# Side-chain edits in a minibinder against a DUF4326 domain-containing protein

The target is a DUF4326 domain-containing protein from unclassified Caudoviricetes.

Target sequence: MVTKVVNMHKDRHFDIDITRNGMYGNPFILGKDGDRVNVINKFRDWIKGISCQEVEPIRRRSIVESLPSMKDKVLGCVCAPNPCHGDVYVDFIEGVEEIIC

Starting binder sequence: NIRNSPAFFRKSRELTMILFRIYGILKGRIRLYRELVLGVPPPGDDEESDEEFALRYLIEAIIAILFDRIAQQ

Here is the predicted structure of the unmutated complex.
């Protein structure tokens, strides 16, 4: 009944793969594009539409249109309990953040 | 503008999902080949090699081309 993030190496049940093996991956690469906090913040601003608009714009729009269908799903990542872009998805889906564009 | 219609976005999303699923499969096969045949360990789970980035960039370019063709129909 609640959208949540699990580590797919620790929990065998998840509904949506949010790694870079699918369309929900973070385009900003840890190390290359900044530290963990930086790449998460870049992802947040990217989904909001306020920065990096040239980066994968079709995928970004597809993700934004998919957010309602991700509600109450278990999102599988490889990072938890460390912070990751999955936490950003939860923020937008549960209404903590708004998408600007 | 057809690029803003709900039908256009549904088709774009379906295309994007399909092509990124293909990317994930290809990436997995390439990582396996490089590890087992060439002895090159794969990147970390949240990393991406330059070659994998180039592949993802190509996938996005293909999506953009097909997206333009869908918009013309």
């Amino acid at each position: 009944m609640v959208t949540k993030v699990v580590n797919m190496h620790k929990d065998r049940h998840f509904d949506i793969d949010i790694t870079r093996n699918g369309m929900y991956g973070n385009p900003f690469i840890l190390g290359k594009d900044g530290d963990r906090v930086n790449v998460i913040n870049k992802f947040r601003d990217w989904i909001k539409g306020i920065s990096c608009q040239e980066v994968e714009p079709i995928r970004r729009r597809s993700i934004v249109e998919s957010l309602p269908s991700m509600k109450d799903k278990v999102l599988g990542c490889v990072c938890a309990p460390n912070p990751c872009h999955g936490d950003v998805y939860v923020d937008f889906i549960e209404g903590v953040e708004e998408i600007i564009c | 503008n057809i690029r803003n219609s709900p039908a256009f976005f549904r088709k774009s999303r379906e295309l994007t999902m399909i092509l990124f699923r293909i990317y994930g499969i290809l990436k997995g096969r390439i990582r396996l080949y490089r590890e087992l045949v060439l002895g090159v360990p794969p990147p970390g789970d949240d990393e991406e090699s330059d070659e994998e980035f180039a592949l993802r960039y190509l996938i996005e370019a293909i999506i953009a081309i097909l997206f333009d063709r869908i918009a013309q129909q």

All structures and binding effects described here are computed, not measured.

## E to P at position 60

The starting design, which is the first parent, has no reliable placement on the target, so no contacts can be assigned to E60 in its second helix. Proline here is disfavored by the calculation. The variant's placement is also uncertain. Proline lacks a backbone NH and may disturb the helix.

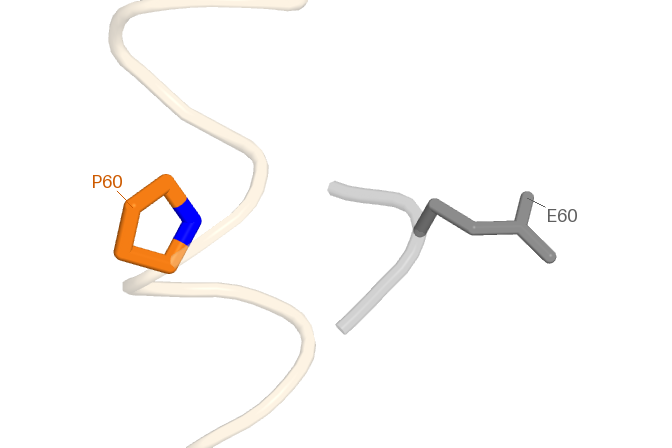
E to P at position 60, with the old binder laid onto the new pose, the old side chain gray and the new one orange; target residues, blue in close-ups, are too distant to be drawn here. The close-ups each come from a single predicted structure, whose polar contacts are dashed; only those that persist from model to model count as bonds in the text.

## E to I at position 48

Binder E48 lies in the loop between the helices, with no assignable partner in this parent. Isoleucine is expected to hurt, and glutamate stays. The complex remains too uncertain for contacts to explain why.

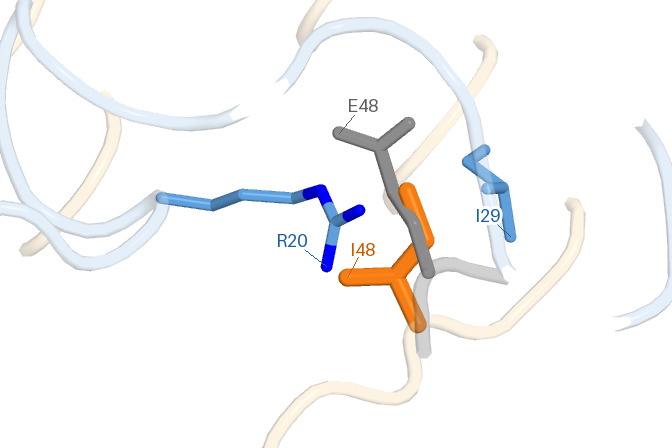
E to I at position 48, with target R20 and I29.

## G to Q at position 24

This edit adds a polar side chain at G24 of the binder's first helix, whose contacts are likewise unknown. The result is a predicted loss. Neither design settles into a trustworthy pose, so the cause is unclear.

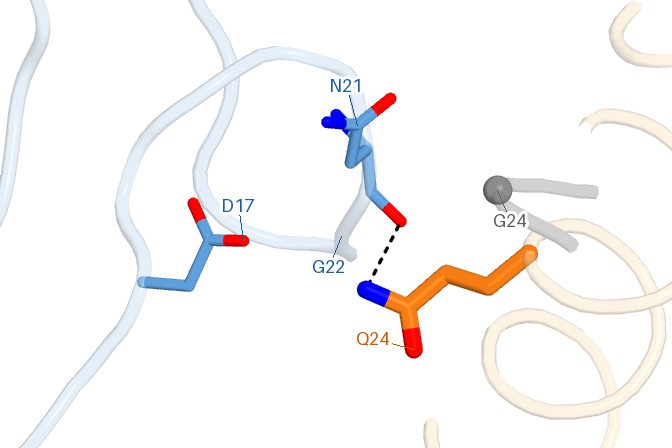
G to Q at position 24, with target D17, N21 and G22.

## S to Q at position 12

Binder S12 is a small polar residue in the first helix, again without a defined partner. Glutamine is favored by the calculation, and this variant becomes the parent.

The binder now has a credible pose, in which Q12 rests against target I58. The longer side chain may help by bringing its methylene groups within reach of that nonpolar surface.

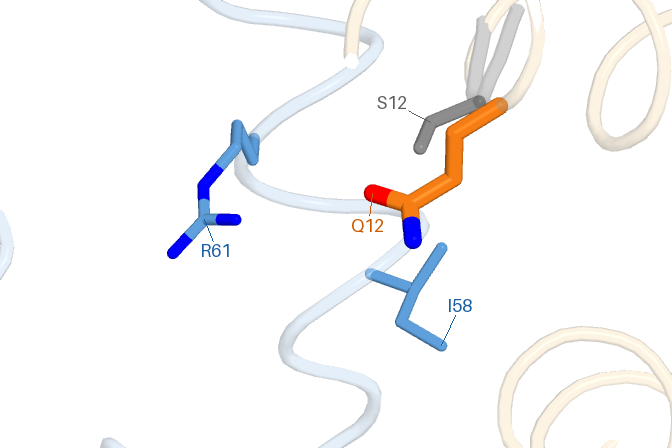
S to Q at position 12, with target I58 and R61.

## Y to Q at position 57

In the binder's second helix, Y57 only grazes target V55 and E56. Replacing it with glutamine gives a large predicted gain, and the edit is carried forward.

Q57 forms a hydrogen bond with target E56. A flexible amide can probably direct a donor toward this acidic residue more readily than the bulky, rigid tyrosine can.

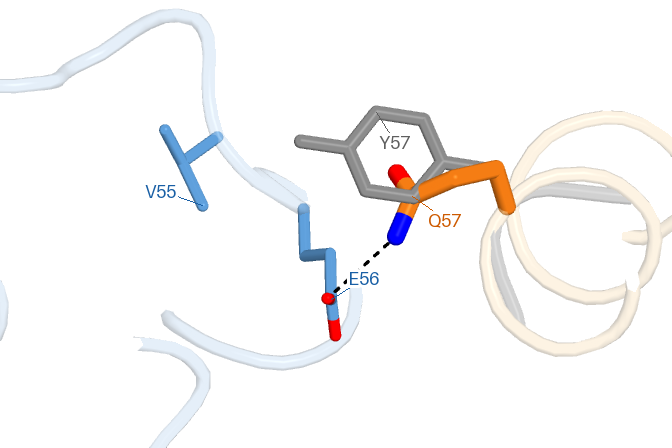
Y to Q at position 57, with target V55 and E56.

## F to L at position 67

Binder F67, farther along the second helix, makes no consistent contact with the target. Leucine is expected to help and joins the parent.

L67 lies against target I58, suggesting that a branched aliphatic side chain fits there better than a ring. Other contacts shift too. Binder R13 meets target S66, and binder T16 hydrogen-bonds to target S62. Binder R21 loses a salt bridge to target D17, while the negative charges of binder E60 and target E56 move apart. The benefit may therefore include a broader adjustment of the interface.

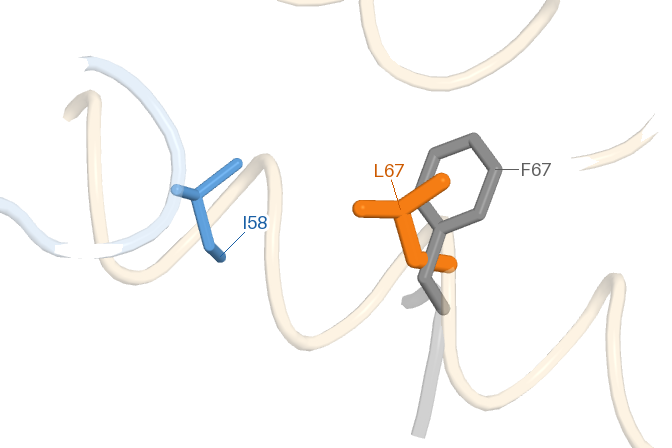
F to L at position 67, with target I58.

## R to L at position 56

Binder R56, in the second helix, lies against target E56 and forms a salt bridge with it, although the positive charges of target R20 and R59 are also close. Leucine is strongly disfavored by the calculation, so arginine stays.

L56 finds no lasting partner. The hydrogen bond from binder Q57 to target E56 disappears, as do the salt bridge from binder D50 to target K32 and the contact of binder R13 with target S62. New contacts, from binder F9 to target E65 and binder E48 to target R20, do not compensate. Pairing with target E56 appears to be worth more than relief from the nearby positive charges.

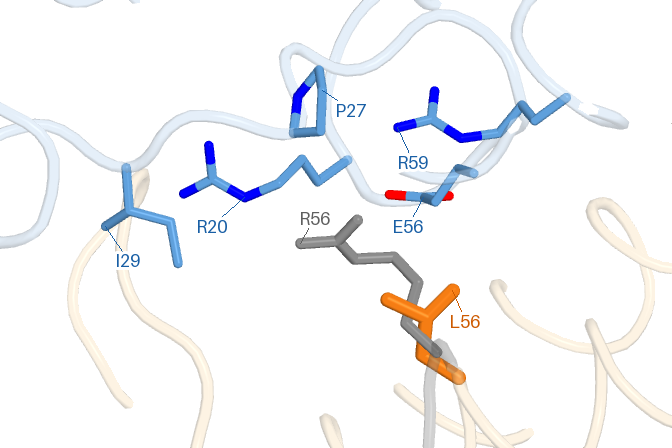
R to L at position 56, with target R20, P27, I29, E56 and R59.

## I to L at position 63

Binder I63 touches target I58 from the second helix. Exchanging it for its isomer leucine leaves the prediction essentially unchanged, and the parent keeps isoleucine.

L63 touches the same residue, while the charge of binder E60 moves nearer to target E56. This nonpolar contact seems to tolerate either branching pattern.

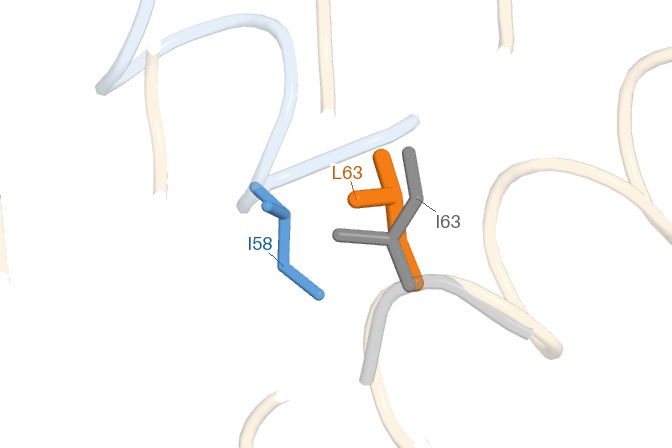
I to L at position 63, with target I58.

## Q to S at position 12

This edit restores the starting serine where binder Q12 rests against target I58. The calculation shows no clear preference, and Q12 is retained.

S12 only brushes target I58 and S62. Meanwhile, binder R13 gains a hydrogen bond to the backbone of target E65, and binder R21 regains its salt bridge to target D17. Glutamine is favored in the starting design but may matter less once Q57 and L67 help hold the pose. An edit's value can depend on the rest of the sequence.

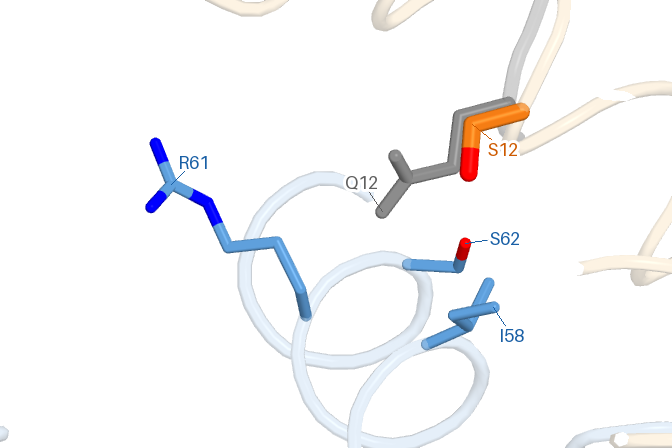
Q to S at position 12, with target I58, R61 and S62.

## R to Y at position 56, E to Q at position 60 and L to K at position 67

Three residues of the binder's second helix change together. In the parent, R56 pairs with target E56, and L67 touches target I58. Binder E60 contacts both of those target residues and hydrogen-bonds to the backbone of target I58 and R59. The combination is a large predicted loss and is not kept.

The binder can no longer be placed reliably. Removing a salt bridge, neutralizing a hydrogen-bond acceptor and putting a charge beside a nonpolar residue could each contribute, but this variant cannot separate their effects.

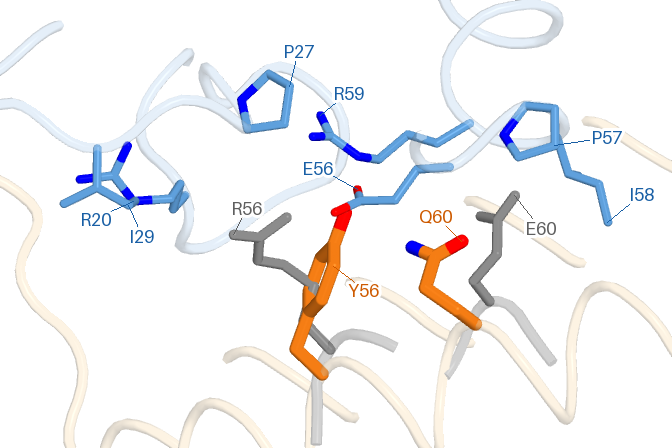
R to Y at position 56 and E to Q at position 60, with the variant laid onto the parent's pose beside target R20, P27, I29, E56, P57, I58 and R59.

## E to K at position 48

In the present parent, loop residue E48 lies against target I29, and its backbone hydrogen-bonds to target K32. Reversing its charge is expected to hurt considerably, and the parent is unchanged.

K48 brings a positive charge close to target R20. Binder D45 loses its hydrogen bond to target H9, and binder R13 loses its packing against target S62 and E65. Salt bridges from binder R21 to target D17 and binder E52 to target R20 do not offset this. Repulsion is a likely contributor, although the earlier loss with uncharged isoleucine suggests that glutamate itself is useful here.

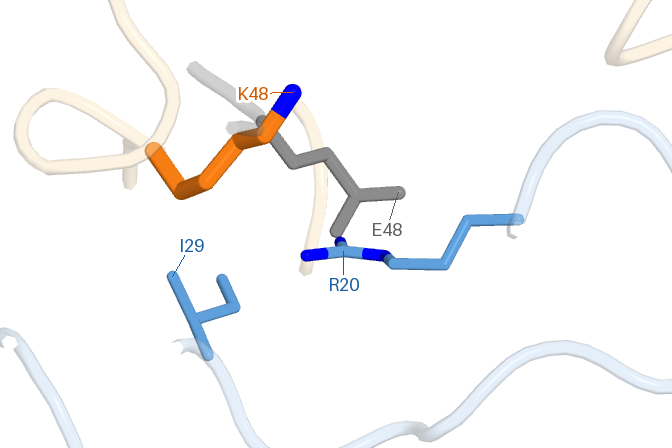
E to K at position 48, with target R20 and I29.

## F to R at position 9, R to W at position 21 and D to E at position 46

In the binder's first helix, F9 contacts target R61, and R21 hydrogen-bonds to the backbone of target N21. In its loop, the backbone of D46 hydrogen-bonds to target R20. Together the three edits give a predicted gain, and all enter the parent.

E46 keeps the backbone bond, adds contacts with target L30 and C79, and forms a salt bridge with target R36. Binder R9 touches target E65, though it is near the like charge of target R61. Binder W21 only skims target N21 and G22, and binder R13 loses contact with target S66. The extra reach of glutamate is a plausible source of the gain, but no variant tests any of these edits alone.

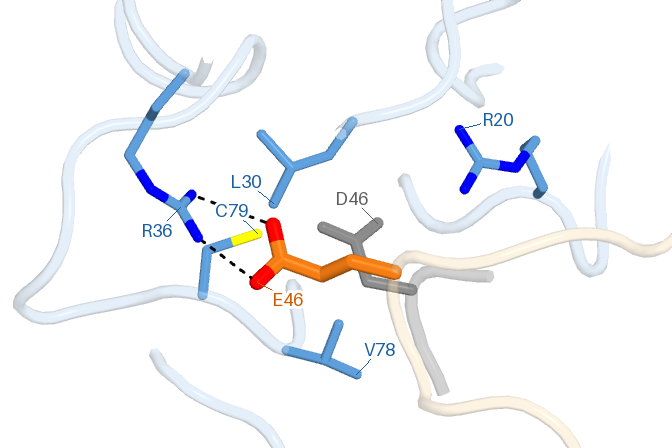
D to E at position 46, with target R20, L30, R36, V78 and C79.

## D to Q at position 45

Binder D45, in the loop, hydrogen-bonds to target H9 and touches target V78. Glutamine is about neutral in the calculation and is not adopted.

Q45 preserves both interactions and also leans against H9. The position appears to need a hydrogen-bonding group more than a negative charge.

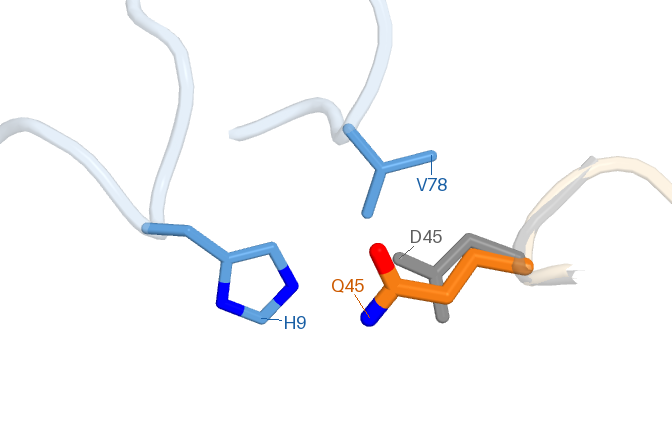
D to Q at position 45, with target H9 and V78.

## D to P at position 50

Near the start of the second helix, binder D50 forms a salt bridge with target K32. Proline makes little predicted difference, so aspartate remains.

P50 has no persistent target contact, and the backbone bond from binder E48 to target K32 is lost as well. These interactions may contribute little. Alternatively, proline, which is often comfortable in the first turn of a helix, may compensate by stiffening the backbone.

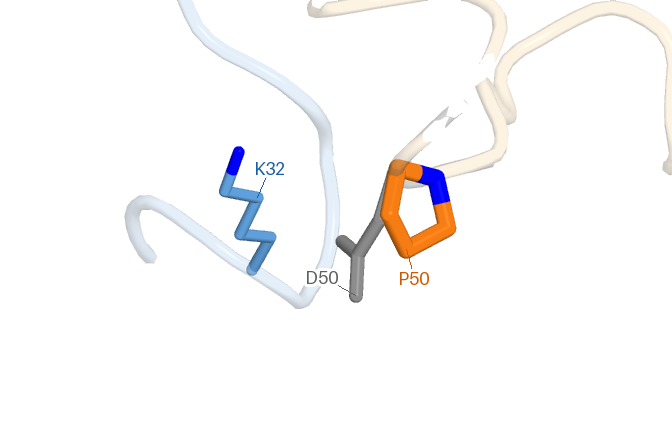
D to P at position 50, with target K32.

## E to W at position 60

Binder E60 touches target E56 and I58 and hydrogen-bonds to the backbone of target I58 and R59, despite sharing a negative charge with nearby E56. Tryptophan brings a large predicted loss, and glutamate is kept.

W60 contacts all three target residues but makes neither backbone bond. Binder T16 also loses its hold on target S62, and binder E48 its backbone bond to target K32. Target I58 and R59 lie at the start of a helix, where free backbone NH groups suit a carboxylate. Glutamate probably caps that helix, a role an indole ring cannot fill.

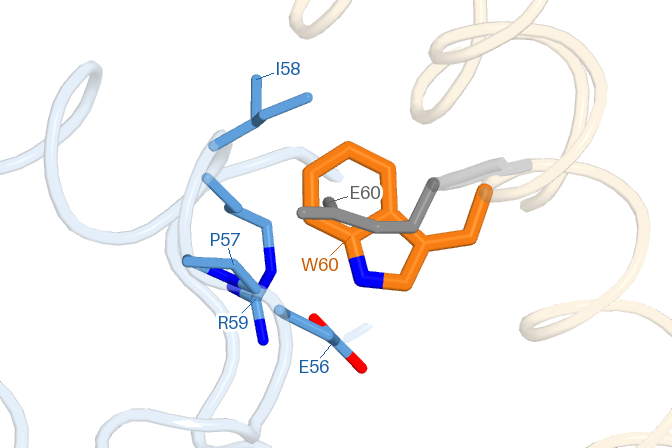
E to W at position 60, with target E56, P57, I58 and R59.

## I to R at position 25

Binder I25, in the first helix, has no regular partner on the target. Arginine is expected neither to help nor to hurt appreciably, and the parent stands. R25 finds no partner either, which likely explains why so different a side chain is tolerated.

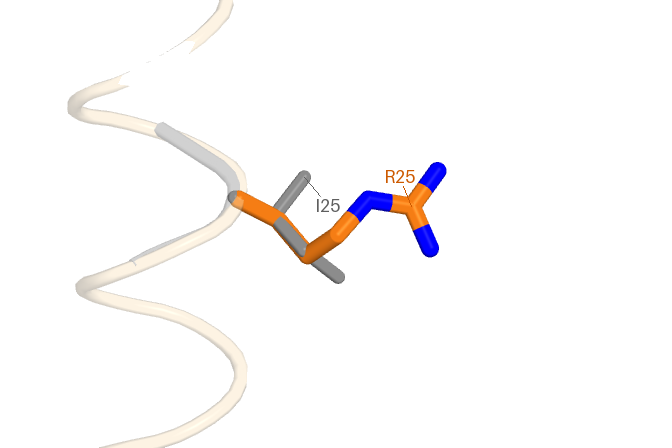
I to R at position 25, with no target residue near enough to be drawn.

## The design with the retained edits

The best design in the series carries S to Q at position 12, Y to Q at position 57 and F to L at position 67, plus the jointly introduced F to R at position 9, R to W at position 21 and D to E at position 46. The calculation strongly favors it over the starting design and models its interface with confidence.

Final binder sequence: NIRNSPAFRRKQRELTMILFWIYGILKGRIRLYRELVLGVPPPGDEEESDEEFALRQLIEAIIAILLDRIAQQ

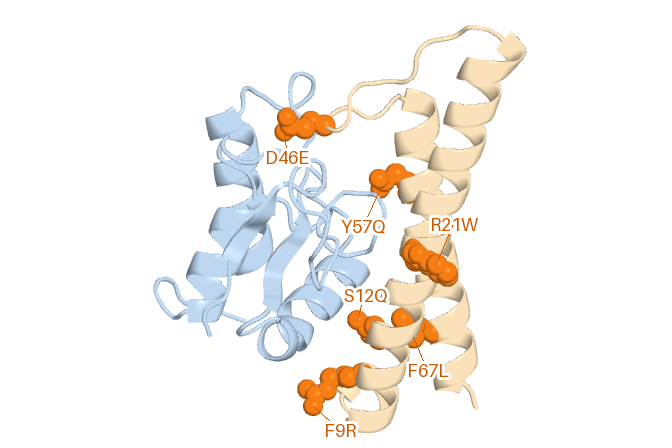
The whole final complex, with the target pale blue, the binder pale orange and the side chains that differ from the start as orange spheres.

## What the predictions favor for this target

The predictions favor specific polar contacts from the binder's second helix to target E56 through R59: arginine at position 56 for a salt bridge, glutamine at 57 for a hydrogen bond, and glutamate at 60 for the target backbone. Beside them, target I58 is best served by aliphatic side chains, with isoleucine or leucine at binder position 63 and leucine at 67.

In the binder's loop, the calculation prefers glutamate at position 48 and accepts aspartate or glutamine at 45. Glutamate at 46 reaches target R36, although its predicted benefit is shown only together with binder R9 and W21. In the first helix, Q12 matters less as the interface develops. Binder R13, T16, M17, F20 and K27 make modelled contacts around target N21 to M23, R59, S62 and E65, but no variant tests them. Binder positions 25 and 50 tolerate the edits tried.

The clearest things to avoid, by these predictions, are trading the charged residues at binder positions 56 and 60 for hydrophobic ones and placing a positive charge at position 48, near target R20.